# Fv against the DUF2188 domain-containing protein from Hyphomicrobiales

Target, DUF2188 domain-containing protein: MTKFDYTIEAGLFPGKKSLRSQGVRYKRFETAAEAVRFAIEEMPSSQLRGSVMEVDEARFDDKQIRVLYDSCDFPLSRR

Starting Fv, heavy (H:) and light (L:) chains, each numbered sequentially: VH: EVQLVESGGGLVQPGGSLRLSCAASGFTISDYLIHWVRQAPGKGLEWVASIYKAVDYKYYADSVKGRFTISADTSKNTAYLQMNSLRAEDTAVYYCAREELGRGSFAFQYWGQGTLVTVSS VL: DIQMTQSPSSLSASVGDRVTITCRASQSVYKFLAWYQQKPGKAPKLLIYSASSLQSGVPSRFSGSRSGTDFTLTISSLQPEDFATYYCQQNVDIPYTFGQGTKVEIK

Every structure and every binding outcome on this page is computed by a model; none is measured.

## Trial 1: H:D31->S

H:D31 sits in CDR-H1, where its negative charge forms a salt bridge with the target's R59. The mutation puts a short, neutral serine there.

Model output for H:D31->S: unaltered binding to the target. The best design so far keeps H:D31.

H:S31 makes only marginal contact with R59. The salt bridge is gone with no predicted cost, so it probably adds little to the modelled binding.

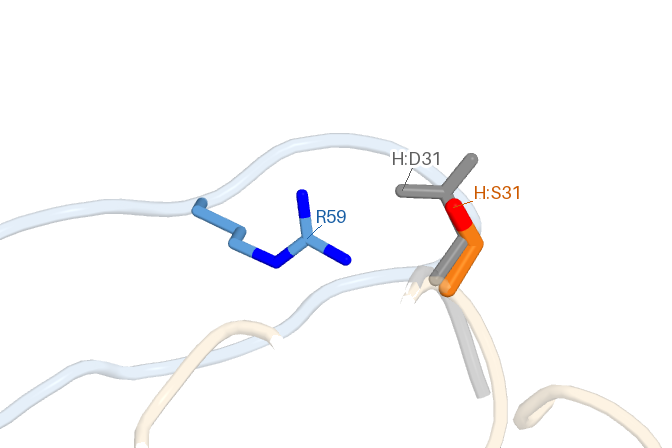
Close-up of H:D31->S beside the target's R59, with the old side chain in gray, the new one in orange and the target in blue. Throughout, dashed lines are the polar contacts of just the one model drawn; the text counts only contacts that most of the models share.

## Trial 2: H:D31->Y, L:V92->P and L:I94->V

This trial returns to H:D31, which still pairs with the target's R59, and adds two mutations in CDR-L3. L:V92 shares a backbone-to-backbone H-bond with the target's R28, and L:I94 rests against R25 and Y26.

Together, H:D31->Y, L:V92->P and L:I94->V likely make the binder, relative to the best design so far, neither tighter nor looser. None of them is carried forward.

H:Y31 lies against R59, while L:P92 has only slight contact with R28 and L:V94 only slight contact with R25. The light chain loses contacts without a predicted penalty. Since the three mutations come together, small opposing effects could be hidden. At H:31, serine and tyrosine both leave the prediction level, which suggests a tolerant position.

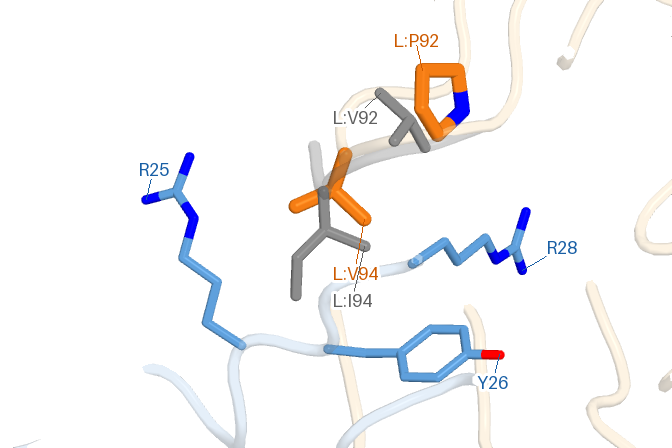
Close-up of L:V92->P and L:I94->V near the target's R25, Y26 and R28.

## Trial 3: H:R103->E

H:R103 is in CDR-H3, and its positive charge forms a salt bridge with the target's D56. The mutation reverses that charge.

Provided H:R103->E is present, the binder's hold on the target is predicted to loosen. The best design so far keeps H:R103.

The model cannot place H:E103 with any confidence, so no new contact can be described. A likely reason for the loss is charge: glutamate and D56 are both negative and should repel.

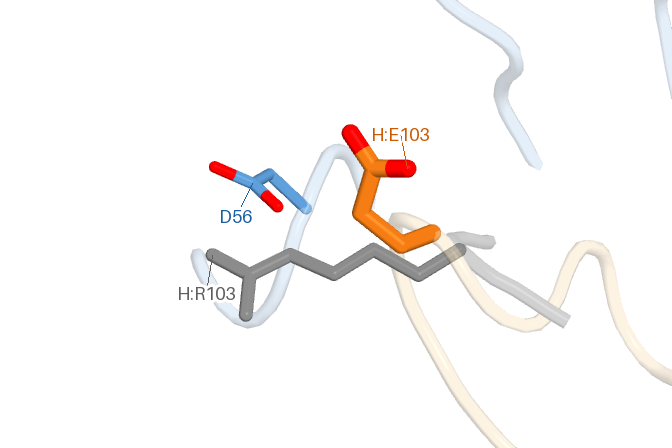
Close-up of H:R103->E near the target's D56.

## Trial 4: H:Y52->L

H:Y52, in CDR-H2, lies against the target's F13 and E54 and H-bonds to E54 and R59. Leucine is smaller, nonpolar and unable to make side-chain H-bonds.

Model output for H:Y52->L: improved binding to the target. H:L52 becomes part of the best design so far.

H:L52 keeps the contact with F13 and gives up those with E54 and R59. A greasy side chain suits F13, which may be part of the reason. The contacts alone don't explain why losing two H-bonds comes with a predicted gain.

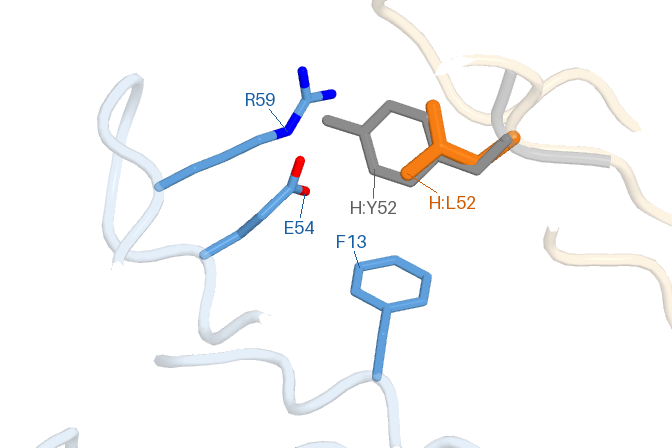
Close-up of H:Y52->L near the target's F13, E54 and R59.

## Trial 5: H:G102->R and L:V92->Y

H:G102, in CDR-H3, has no side chain and only grazes the target's E9 and D56. In CDR-L3, L:V92 now has just slight contact with R28. The mutations bring in a long, positive arginine and a large aromatic tyrosine.

H:G102->R and L:V92->Y together likely make the binder, relative to the best design so far, a tighter binder. Both are carried forward.

H:R102 settles against the target's E57, and L:Y92 lies against R28. Nearby, the backbone of H:R103 gains an H-bond to D56, while H:E100 comes close to E57, a pairing of like charges. The arginine plausibly helps by bringing positive charge to an acidic patch, but the trial doesn't separate its share from the tyrosine's.

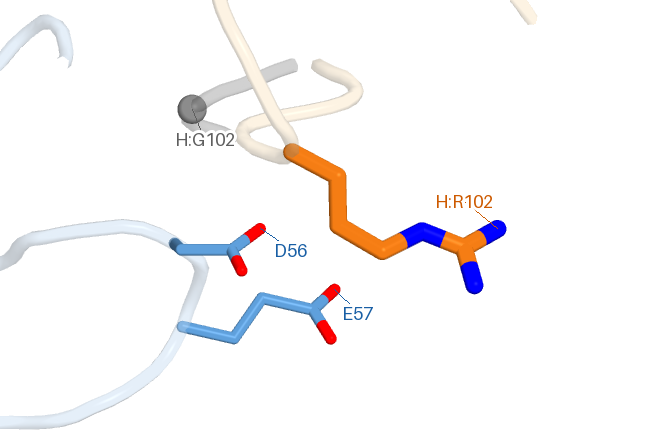
Close-up of H:G102->R near the target's D56 and E57.

## Trial 6: H:G104->N

H:G104 is another CDR-H3 glycine, in slight contact with the target's E9. Asparagine adds a short polar side chain.

Provided H:G104->N is present, the binder's hold on the target is predicted to stay as it is. The best design so far keeps the glycine.

The side chain of H:N104 H-bonds to the backbone of E9, but H:L101 loses its contact with E54. The gain and the loss may roughly cancel.

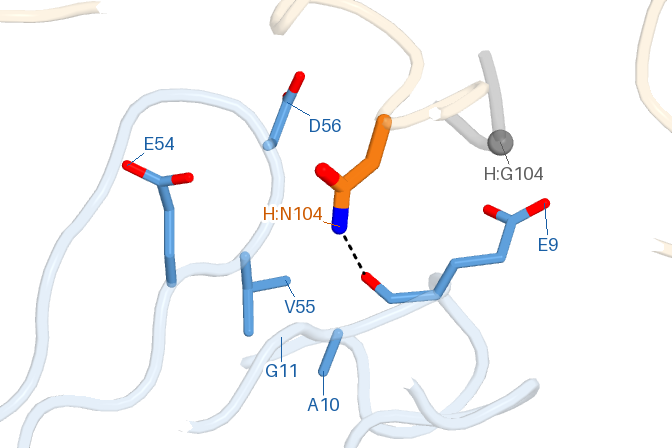
Close-up of H:G104->N near the target's E9 and surrounding residues, including E54 and D56.

## Trial 7: H:F106->P

H:F106, in CDR-H3, spreads its aromatic ring over the target's E9, A10 and R28. Proline is smaller, has no aromatic ring and restricts the backbone.

Model output for H:F106->P: severely impaired binding to the target. H:F106 stays in the best design so far.

H:P106 still touches R28 but loses E9 and A10. L:Y96 also lets go of R28. Two changes elsewhere look favorable: H:D56 forms a salt bridge with the target's K16, and the close approach of H:E100 to E57 disappears. They don't offset the predicted loss, which probably reflects the missing aromatic surface.

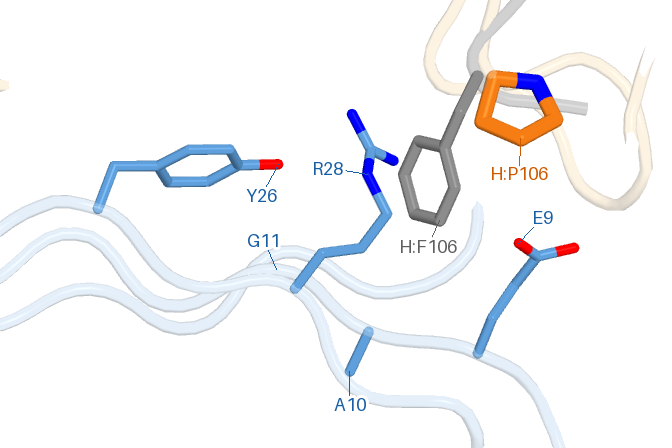
Close-up of H:F106->P near the target's E9, A10 and R28.

## Trial 8: H:V55->M, H:E100->Y and H:F106->V

H:V55, in CDR-H2, rests against the target's F13 and V52. In CDR-H3, H:E100 sits near the like-charged E57, and H:F106 covers E9, A10 and R28. The mutations give a longer nonpolar side chain, an uncharged aromatic one and a smaller nonpolar one.

H:V55->M, H:E100->Y and H:F106->V together likely make the binder, relative to the best design so far, a much looser binder. None is carried forward.

H:M55 keeps both of its neighbors, H:Y100 finds no steady partner, and H:V106 has only slight contact with R28. H:Y57 gains side-chain H-bonds to the backbones of F13 and P14 but leaves Y26, and L:Y96 loses its contact with R28. The shrunken side chain at H:106 is a plausible contributor, though the trial can't isolate it.

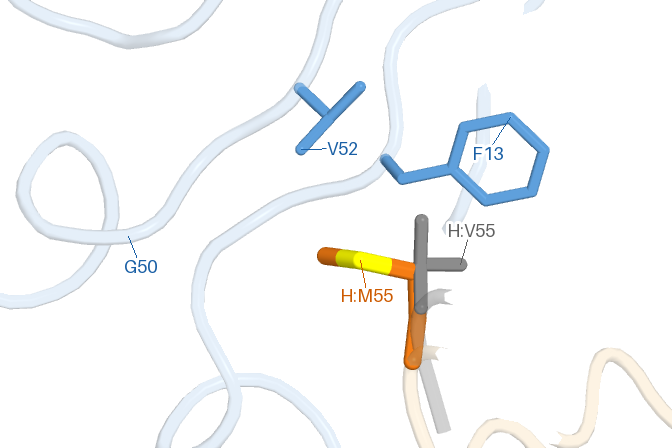
Close-up of H:V55->M near the target's F13 and V52.

## Trial 9: L:D93->E

L:D93, in CDR-L3, forms a salt bridge with the target's R25. Glutamate keeps the negative charge and is one carbon longer.

Provided L:D93->E is present, the binder's hold on the target is predicted to tighten considerably. L:E93 joins the best design so far.

L:E93 now lies against K27, while L:D1 takes over a salt bridge with R25. L:Y92 and L:I94 gain backbone-to-backbone H-bonds with R28 and Y26. L:Y96 loses its contact along R28 and H:E100 moves away from E57. The longer acid probably suits this basic stretch by letting two light-chain acids serve it.

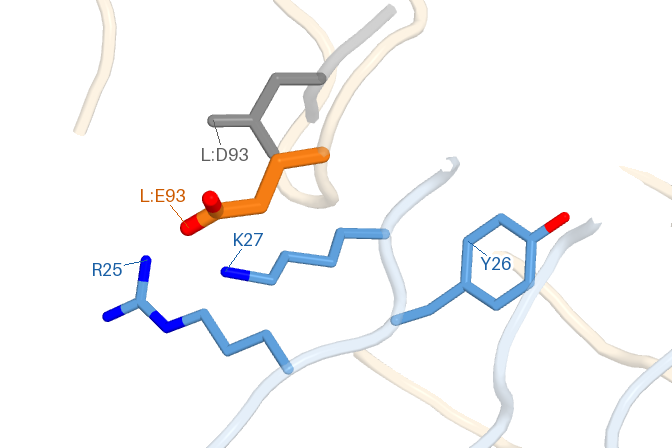
Close-up of L:D93->E near the target's R25, Y26 and K27.

## Trial 10: L:Y30->F, L:N91->V and L:Y96->W

L:Y30, in CDR-L1, rests against the target's E30. In CDR-L3, the backbone of L:N91 H-bonds to R28, and L:Y96 H-bonds to R28 as well. The mutations remove a hydroxyl, replace a polar side chain with a nonpolar one and enlarge an aromatic one.

Model output for L:Y30->F, L:N91->V and L:Y96->W together: improved binding to the target. All three enter the best design so far.

L:F30 stays against E30, and L:V91 keeps its backbone H-bond. L:W96 gives up the H-bond but covers both Y26 and R28. Elsewhere, H:Y32 gains an H-bond to E57 and L:E93 reaches R25, while H:Y59 leaves R25, H:F106 leaves E9 and H:E100 again nears E57. The larger aromatic surface at L:96 is a plausible source of the gain, but the three mutations aren't separated here.

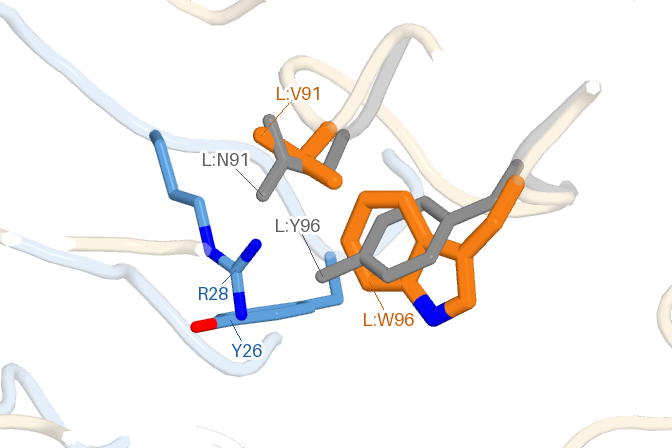
Close-up of L:N91->V and L:Y96->W near the target's Y26 and R28.

## Trial 11: H:F106->P

This mutation returns in a changed background, where H:F106 contacts only the target's R28.

H:F106->P likely makes the binder, relative to the best design so far, a looser binder. The phenylalanine stays.

H:P106 also contacts R28. H:Y59 regains R25, but H:Y32 loses its H-bond to E57 and L:E93 its contact with R25. H:E100 moves off E57. As in the earlier background, the smaller, non-aromatic residue probably covers R28 less well.

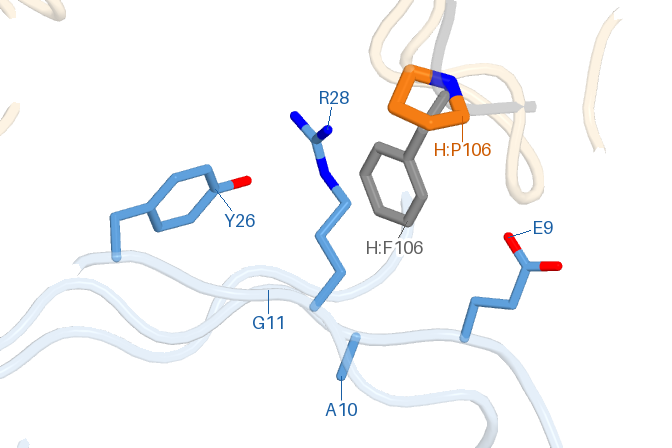
Close-up of H:F106->P, in the newer background, near the target's Y26 and R28.

## Trial 12: H:Y57->F, H:K58->I and L:I94->L

H:Y57, in CDR-H2, lies against the target's F13, P14 and Y26. Its neighbor H:K58 has no steady contact. L:I94, in CDR-L3, touches Y26 and shares a backbone-to-backbone H-bond with it.

Provided H:Y57->F, H:K58->I and L:I94->L are present, the binder's hold on the target is predicted to remain unchanged. None is carried forward.

H:F57 keeps F13 and Y26, H:I58 still lacks a steady partner, and L:L94 keeps both contacts of the isoleucine. L:Y92 gains K27, while H:Y59 loses its H-bond to R25, H:R102 its salt bridge with E57, and L:P95 its contact with R25. Each replacement resembles the old residue or sits away from the target, which fits the level prediction.

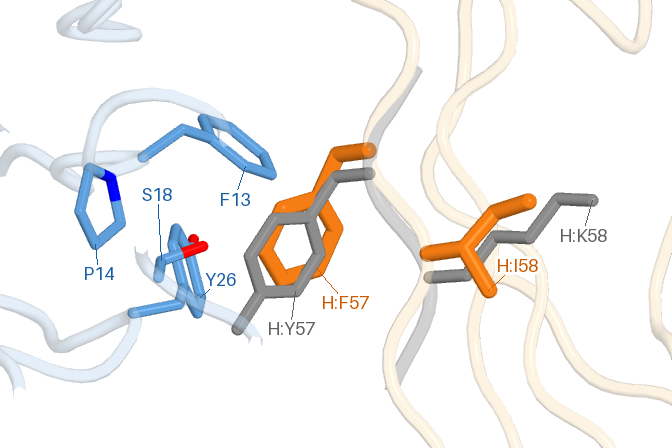
Close-up of H:Y57->F and H:K58->I near the target's F13, P14 and Y26.

## Trial 13: H:D56->L and L:F32->R

H:D56, in CDR-H2, only grazes the target's K16. L:F32, in CDR-L1, is far more buried in contacts, touching E9, R28, F29 and E30. The mutations replace an acid with a nonpolar residue and an aromatic ring with a positive charge.

Model output for H:D56->L and L:F32->R together: impaired binding to the target. The best design so far keeps both original residues.

The backbone of H:L56 H-bonds to K16. L:R32 forms a salt bridge with E30 and still touches R28, but loses E9 and F29. H:L101 gains E57 and H:F106 gains E9, whereas H:R102 loses E57 and L:K31 loses its contact along E9. H:E100 also moves away from E57. Arginine beside the like-charged R28 may be unfavorable, though the pair leaves the cause open.

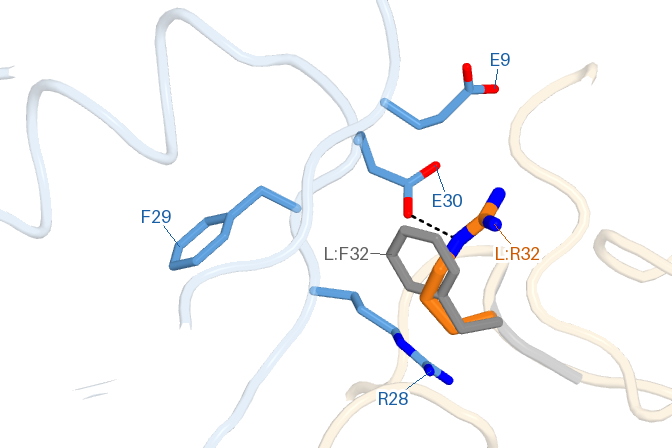
Close-up of L:F32->R near the target's E9, R28, F29 and E30.

## Trial 14: L:W96->Y

L:W96, in CDR-L3, covers the target's Y26 and R28. This mutation alone restores the tyrosine of the starting design.

L:W96->Y likely makes the binder, relative to the best design so far, a much looser binder. The tryptophan stays.

L:Y96 H-bonds to R28 but loses Y26. H:F106 regains E9, while H:Y32 loses its H-bond to E57 and L:E93 its contact with R25. With the other mutations held fixed, the larger aromatic surface seems worth more than the H-bond.

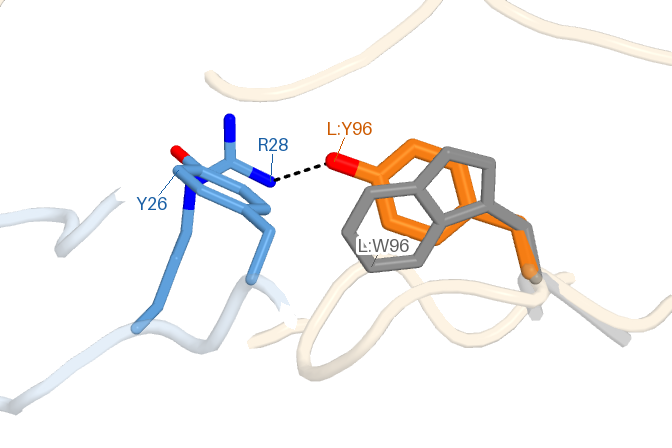
Close-up of L:W96->Y near the target's Y26 and R28.

## Trial 15: H:L101->F and L:E93->D

H:L101, in CDR-H3, rests against the target's E54. L:E93, in CDR-L3, lies along R25 and K27. One mutation adds an aromatic ring; the other shortens the acid.

Provided H:L101->F and L:E93->D are present, the binder's hold on the target is predicted to loosen. Neither is carried forward.

H:F101 reaches both E54 and E57, but L:D93 has only slight contact with R25 and Y26. The L:D1 salt bridge with R25, the H:Y32 H-bond to E57 and the H:L33 contact with Y26 all disappear. The shorter acid is a plausible cause, given the same swap in reverse in trial 9, but H:F101 may contribute.

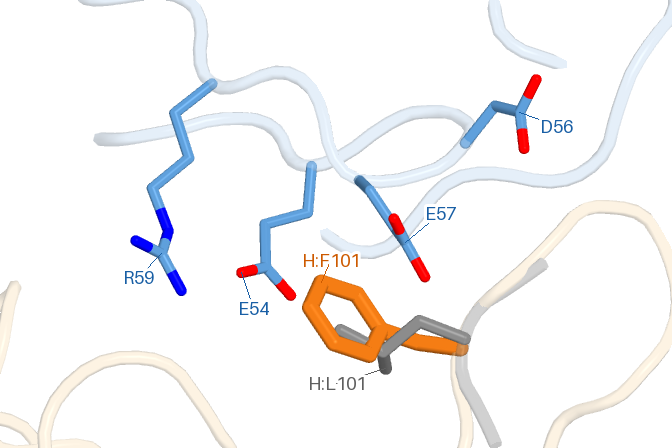
Close-up of H:L101->F near the target's E54 and E57.

## Trial 16: L:F32->D

L:F32 again starts in contact with the target's E9, R28, F29 and E30. Here it alone changes, to a small, negative aspartate.

Model output for L:F32->D: severely impaired binding to the target. L:F32 stays.

L:D32 has no reliably modelled position. The mutation removes a broad aromatic surface and places negative charge near E9 and E30, which likely accounts for the loss.

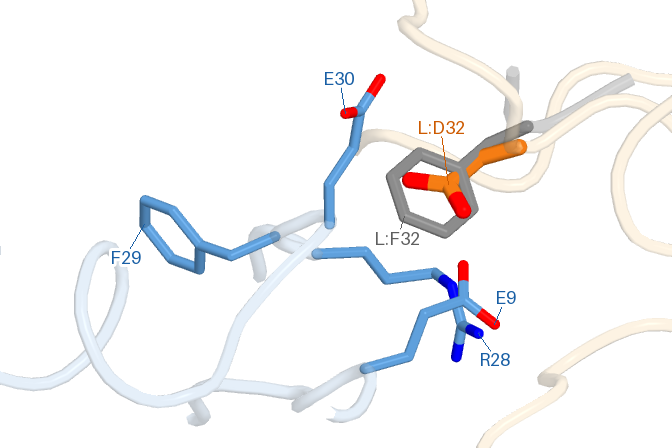
Close-up of L:F32->D near the target's E9, R28, F29 and E30.

## Trial 17: H:R103->D, L:E93->Y and L:P95->D

The backbone of H:R103, in CDR-H3, H-bonds to the target's D56. In CDR-L3, L:E93 lies along R25 and K27, and L:P95 touches R25. The mutations reverse one charge, remove another and add a new acid.

H:R103->D, L:E93->Y and L:P95->D together likely make the binder, relative to the best design so far, a much looser binder. None is carried forward.

None of the three new side chains is placed reliably. An acid at H:103 again faces D56, which probably hurts, but the shares of the three can't be told apart.

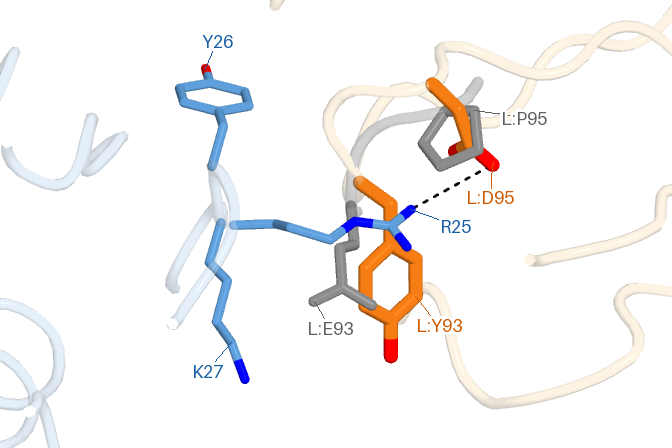
Close-up of L:E93->Y and L:P95->D near the target's R25, Y26 and K27.

## The resulting design

The overall best is the design from trial 10. It carries H:Y52->L, H:G102->R, L:Y30->F, L:N91->V, L:V92->Y, L:D93->E and L:Y96->W, and is predicted to bind much more tightly than the starting Fv.

Overall best, heavy and light chains: VH: EVQLVESGGGLVQPGGSLRLSCAASGFTISDYLIHWVRQAPGKGLEWVASILKAVDYKYYADSVKGRFTISADTSKNTAYLQMNSLRAEDTAVYYCAREELRRGSFAFQYWGQGTLVTVSS VL: DIQMTQSPSSLSASVGDRVTITCRASQSVFKFLAWYQQKPGKAPKLLIYSASSLQSGVPSRFSGSRSGTDFTLTISSLQPEDFATYYCQQVYEIPWTFGQGTKVEIK

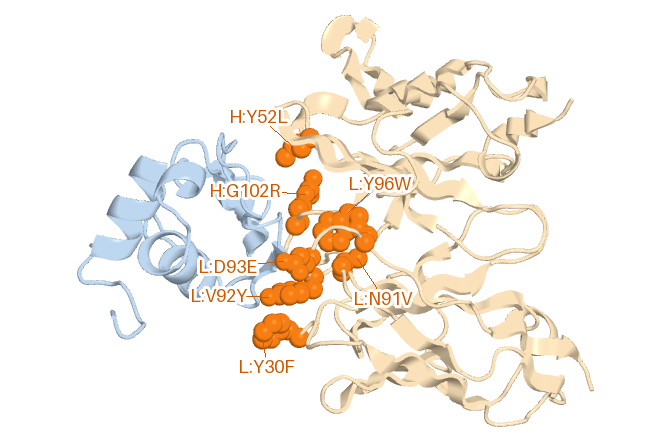
The whole complex, with the target in pale blue, the binder in pale orange and the side chains that differ from the start as orange spheres.

## What this target wants from a binder

The predictions favor aromatic cover over the target's R28 and its neighbors. L:96 has the clearest case: tryptophan is preferred to tyrosine. L:32 favors phenylalanine; aspartate alone is predicted to be very costly, and arginine does poorly in a paired trial. H:106 also favors phenylalanine, since proline loses in two backgrounds and valine appears in a losing group.

Around the basic R25 and K27, L:93 favors glutamate over aspartate. The first swap shows this alone, and the paired reversal agrees with it.

The acidic patch around D56 and E57 favors positive charge from CDR-H3. Acids at H:103 are best avoided, and arginine at H:102 is promising, though it was tested only alongside L:Y92. Near F13, H:52 favors leucine over tyrosine, even at the expense of H-bonds.

Some positions look forgiving. H:31 accepts serine, and tyrosine in a group; H:104 accepts asparagine; and conservative changes at H:57 and L:94 appear neutral together. A new contact at such places is no assurance of a predicted gain.